The target is a bacterial plasmid stabilization protein.

Target sequence: MEIFQTADFTKQLRKFPKDSLRLYMVQEKRFRENLRDPRLHMKKLQGLDGVYSFRVTRLYRVLFYFQSSDAVVFFAIGHRKDVYR

Starting antibody Fv, with heavy (HC) and light (LC) chains each numbered sequentially: VH: QITLKESGPTLVKPTQTLTLTCTVSGFSLTTNVVNWIRQPPGKALEWLGVIILYNVNFYNAAFMSRLTITKDNSKNQVVLTMNNMDPVDTATYYCARVSIDSDISEFDYWGQGTLVTVSS VL: DIQMTQSPSSLSASVGDRVTITCKASQDISIYVAWYQQKPGKAPKLLIYDASKRATGVPDRFSGSGYGTDFTFTISSLQPEDIATYFCQQRSNMLRTFGQGTKLEIK

All structures and effects here come from computing and comparing models of the interface, not from measurement.

With the starting design as the reference, what do LC Y32E and LC M94Q do together?

Prediction: The candidate comes out ahead and becomes the reference. LC Y32 has no steady partner, whereas E32 forms a salt bridge with target K44, which also gains a hydrogen bond from the LC S92 backbone. LC M94 rests against target G50, while Q94 only grazes that area, and LC R91 loses its salt bridge to target D49. The new charge pair plausibly helps, but this comparison cannot separate the mutations.

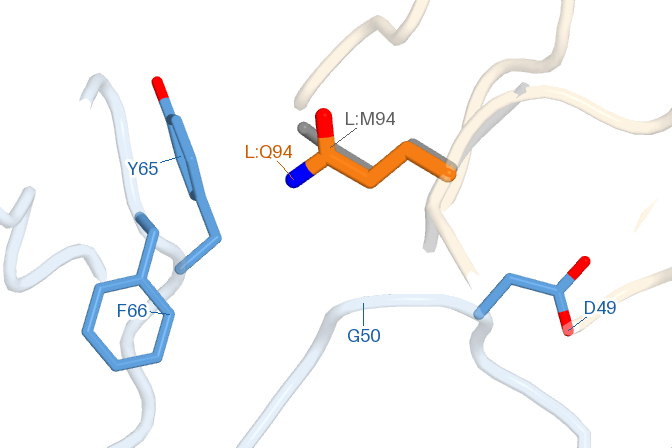
LC M94Q is shown with the old side chain in gray, the new in orange, and target D49, G50, Y65 and F66 in blue. The close-ups each come from a single predicted structure, whose polar contacts are dashed; the description keeps to bonds found in a majority of the models.

How does a candidate with HC Y54M and HC D103S fare?

Prediction: The modelled interaction gets weaker, so neither mutation is kept. HC Y54 lies against target F75, A76 and V83 and hydrogen-bonds to the V83 backbone. Methionine touches target D8 and F75 but has no hydroxyl to make that bond. Since HC S103 preserves the backbone hydrogen bond to target Q46, losing the tyrosine is the likelier cause.

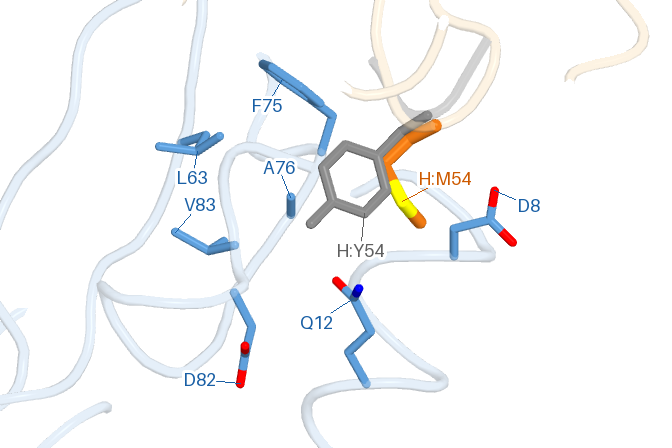
HC Y54M is shown among target residues including D8, F75, A76 and V83.

What happens with HC V98E?

Prediction: It falls far behind the reference. HC V98 sits against target G47, and with glutamate the complex has no reliable pose. A likely difficulty is burying a longer, charged side chain against the loop that carries target L48 and the acidic D49.

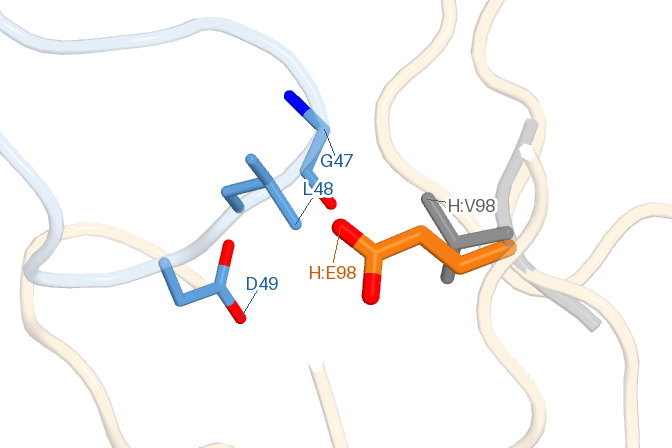
HC V98E is overlaid on the reference pose beside target G47, L48 and D49.

What follows from pairing HC L53V with LC R96Y?

Prediction: This pair comes out behind and is dropped. HC L53 touches target Y84 and R85, but the shorter valine reaches only R85. LC Y96 contacts and hydrogen-bonds to target D49, replacing the arginine's salt bridge. Although LC R91 now pairs with that aspartate and LC Q94 bonds to the target G50 backbone, hydrogen bonds to target K44, Q46 and G47 disappear. Either mutation could be responsible.

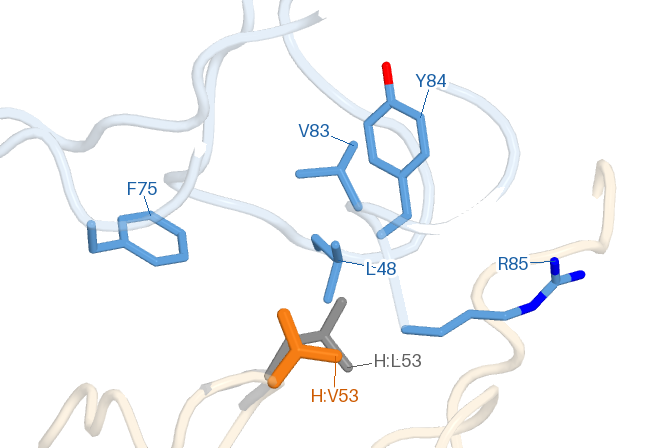
HC L53V appears with target L48, F75, V83, Y84 and R85.

And if the same positions take HC L53W and LC R96H?

Prediction: The modelled interaction gets much weaker, and the reference stands. No dependable pose emerges, so the new contacts are unknown. Tryptophan may be too bulky where leucine meets target Y84 and R85, and the short, mostly neutral histidine is unlikely to reproduce the salt bridge to target D49.

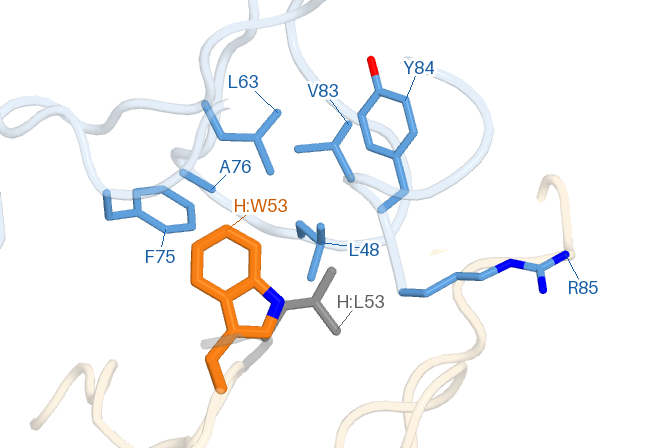
HC L53W is laid onto the reference pose near target residues including L48, Y84 and R85.

How does LC Q94W compare with the reference?

Prediction: Tryptophan comes out behind, so glutamine stays. LC Q94 only brushes target D49, G50, Y65 and F66. The large ring settles against target D49, while HC V98 loses its contact with target G47. Bulk beside the aspartate may disturb how the antibody sits on this loop.

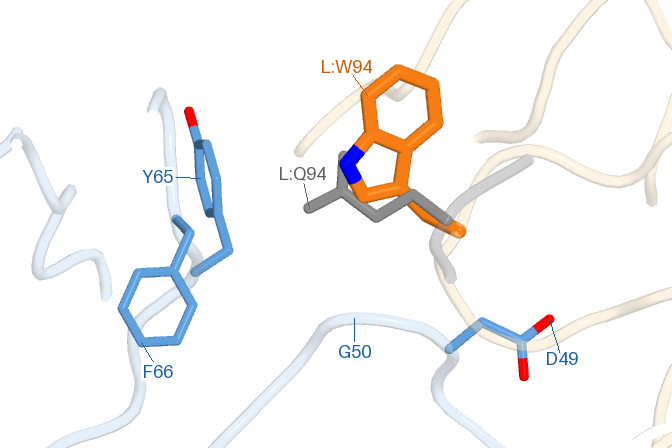
LC Q94W is drawn with target D49, G50, Y65 and F66.

What does HC I100L do?

Prediction: The modelled interaction gets stronger, and this candidate becomes the reference. HC I100 touches only target L48, whereas leucine touches both G47 and L48. The two side chains have the same size and similar hydrophobicity, so branching farther from the backbone may give a closer fit to the loop.

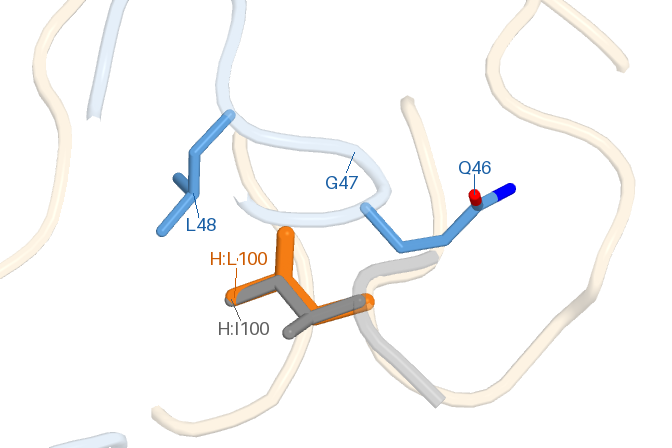
HC I100L is shown beside target Q46, G47 and L48.

What is the effect of HC Y54R?

Prediction: The candidate lands far behind and is discarded. Arginine retains contact with target F75 and A76 and adds a salt bridge to target D8, but loses both the packing and the backbone hydrogen bond at target V83. Methionine gives up those same contacts, which suggests that tyrosine's hold on V83 matters more than a new charge pair.

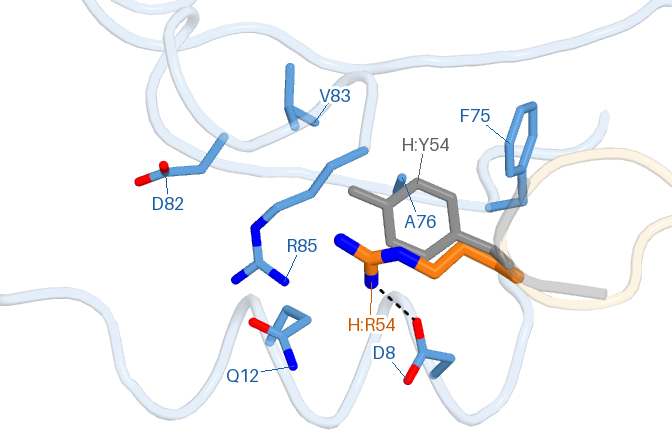
HC Y54R appears among target residues including D8, F75, A76 and V83.

What comes of combining HC N57K and LC L95Y?

Prediction: Together they come out ahead, and both enter the reference. Neither position has a steady target contact before or after, and LC Q94 loses a contact with target G50. The contacts do not explain the gain, though an indirect effect on the antibody's loops is possible.

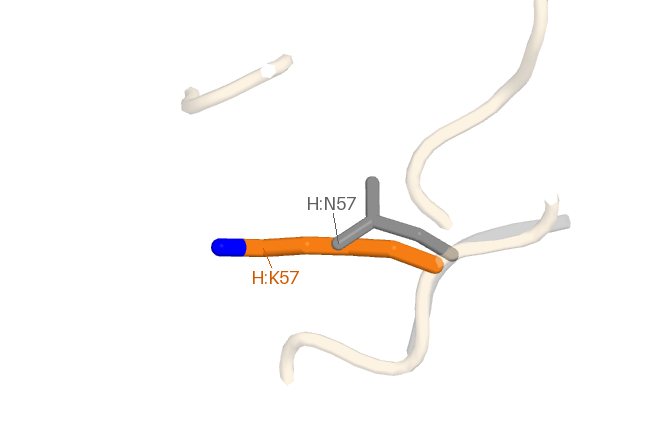
HC N57K is shown with no target residue near enough to draw.

How does LC R91H fare?

Prediction: It weakens the modelled interaction, so arginine is retained. LC R91 only skims target D49, and histidine is similarly loose against target K44 and D49. Elsewhere, HC S105 loses its hydrogen bonds to target Q46 and G47, and the acidic HC E106 ends up near target D49. Arginine may help by balancing those negative charges, a role that new contacts from HC L53 and S102 would not replace.

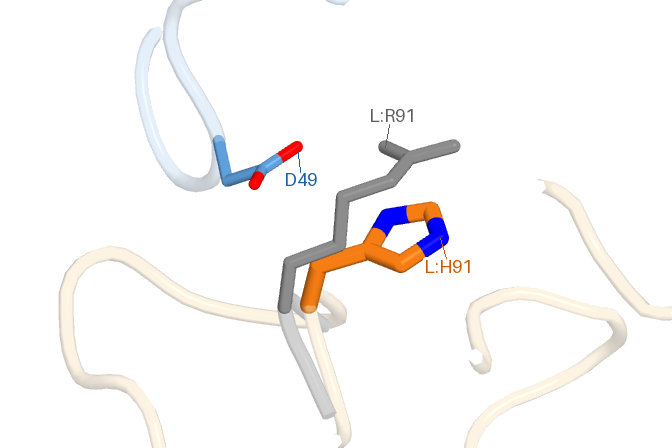
LC R91H is drawn next to target D49.

What happens when LC E32Q accompanies LC S92T?

Prediction: The candidate trails the reference and is set aside. Target K44 loses both the salt bridge from LC E32 and the backbone hydrogen bond from LC S92, and the replacements merely graze target D49. Glutamine resembles glutamate but lacks its charge, so the result fits a preference for an acid here. The threonine may also contribute, as may lost HC contacts with target Q46, G47 and V51.

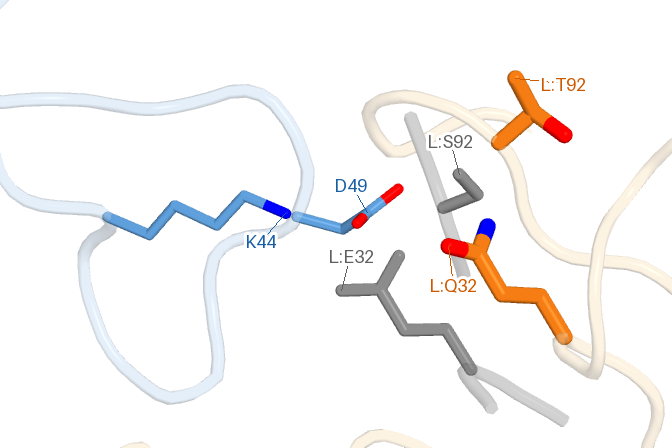
LC E32Q and LC S92T are shown with target K44 and D49.

What does HC I52W do to the complex?

Prediction: The modelled interaction becomes far weaker, and isoleucine stays. HC I52 makes a hydrophobic contact with target L48, while the tryptophan candidate cannot be placed with confidence. Both side chains are hydrophobic, so lack of room is a reasonable inference.

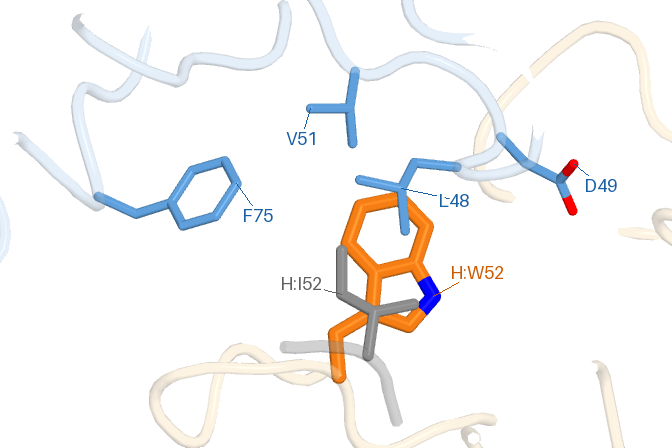
HC I52W is superimposed on the reference pose with target L48, D49, V51 and F75.

Where do HC V98A and LC S92P leave the design?

Prediction: They put it far behind, and neither is carried forward. Alanine hardly reaches target G47, where valine makes contact. Proline, which restricts the backbone and has no amide hydrogen, loses the backbone bond to target K44 and only brushes target D49. Hydrogen bonds from HC D103 and S105 to target Q46 and G47 also vanish, despite some new packing nearby. The loss cannot be assigned to one mutation.

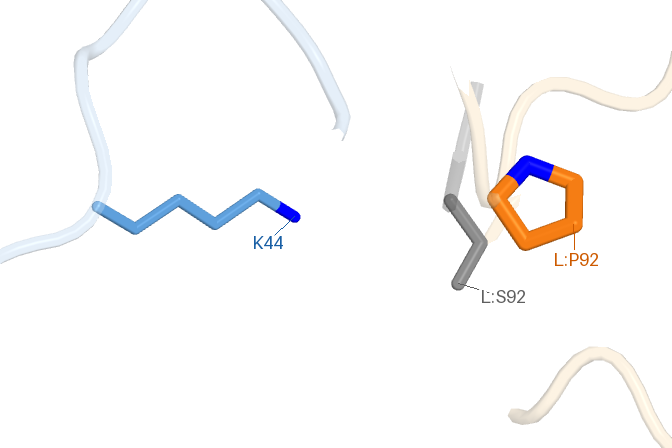
LC S92P is shown beside target K44.

What if LC Q94M restores the starting residue?

Prediction: Methionine comes out far behind, leaving the reference unchanged. In this reference, LC Q94 hydrogen-bonds to the backbone of target F66. Methionine cannot make that bond and leans on target D49 instead. HC S105 also loses its bond to target Q46, though LC R91 regains its salt bridge to target D49. Taken with the tryptophan result, this suggests that a polar amide suits the site better than hydrophobic bulk.

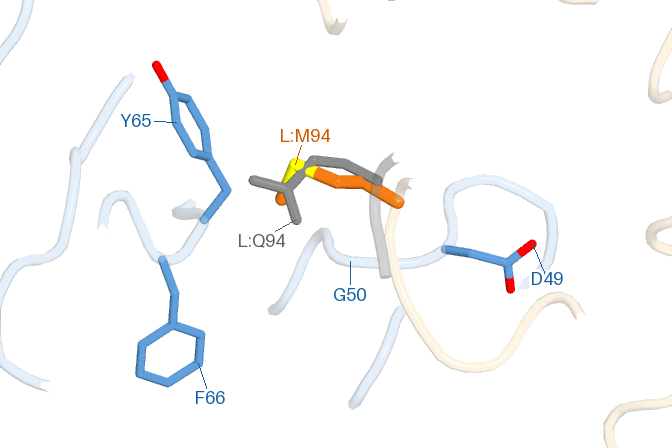
LC Q94M appears with target D49, G50, Y65 and F66.

How does LC R96K compare?

Prediction: The two designs are about level, and the reference keeps arginine. Lysine preserves the salt bridge to target D49 and also lies against that residue. Positive charge therefore seems to be the useful feature, in line with the tyrosine and histidine candidates, although each of those carries a second mutation.

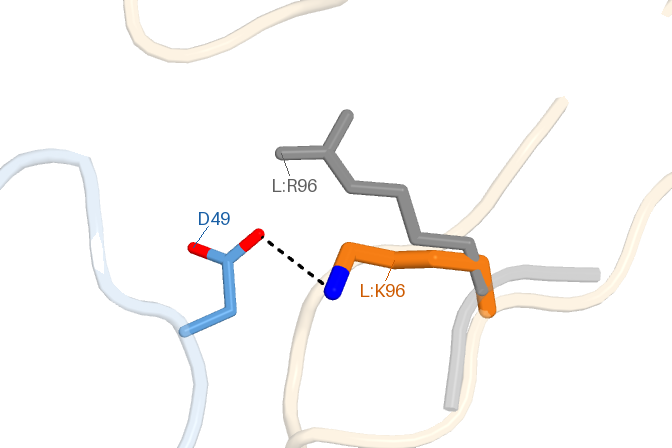
LC R96K is drawn with target D49.

What results from HC L100I?

Prediction: The modelled interaction is essentially unchanged, and leucine remains. Isoleucine keeps the contact with target L48 but not G47. Contacts from HC F58 to target V51 and from HC S105 to target Q46 also drop out. Because this reversal does not undo the earlier gain, leucine's advantage is uncertain and may depend on the surrounding sequence.

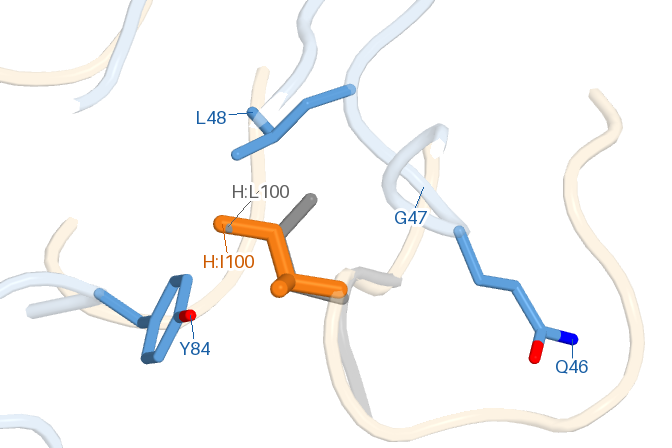
HC L100I is shown with target Q46, G47, L48 and Y84.

The best design overall carries HC N57K and I100L with LC Y32E, M94Q and L95Y. It comes out far ahead of the start in the prediction, with a confidently modelled interface.

Its sequence is: VH: QITLKESGPTLVKPTQTLTLTCTVSGFSLTTNVVNWIRQPPGKALEWLGVIILYNVKFYNAAFMSRLTITKDNSKNQVVLTMNNMDPVDTATYYCARVSLDSDISEFDYWGQGTLVTVSS VL: DIQMTQSPSSLSASVGDRVTITCKASQDISIEVAWYQQKPGKAPKLLIYDASKRATGVPDRFSGSGYGTDFTFTISSLQPEDIATYFCQQRSNQYRTFGQGTKLEIK

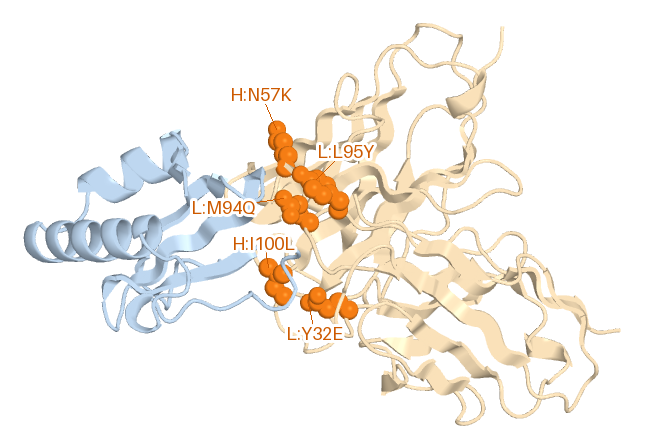
The whole final complex is shown with the target in pale blue, the binder in pale orange, and side chains that differ from the start as orange spheres.

The predictions favor a binder that fits medium-sized hydrophobic side chains around target G47 and L48: isoleucine at HC 52, valine at HC 98, and leucine or isoleucine at HC 100. They favor tyrosine at HC 54, which packs against target F75, A76 and V83 while bonding to the V83 backbone. HC L53 extends this surface to target Y84 and R85, and HC V56 and F58, neither varied here, cover the patch around target Y65.

On the polar side, the favored pattern is an acid at LC 32 facing target K44, arginine or lysine at LC 96 facing target D49, glutamine at LC 94 reaching the target F66 backbone, and arginine retained at LC 91. Hydrogen bonds from LC S92, HC D103 and HC S105 to target K44, Q46 and G47 complete it. HC K57 and LC Y95 are favored as a pair, without steady target contact.

The predictions argue against bulk at HC 52, an acid at HC 98, large hydrophobic residues at LC 94, and trading away HC Y54 even for a salt bridge. Valine or tryptophan at HC 53, alanine at HC 98, glutamine at LC 32, threonine or proline at LC 92, and neutral residues at LC 96 are also suspect, though each is seen only alongside another mutation.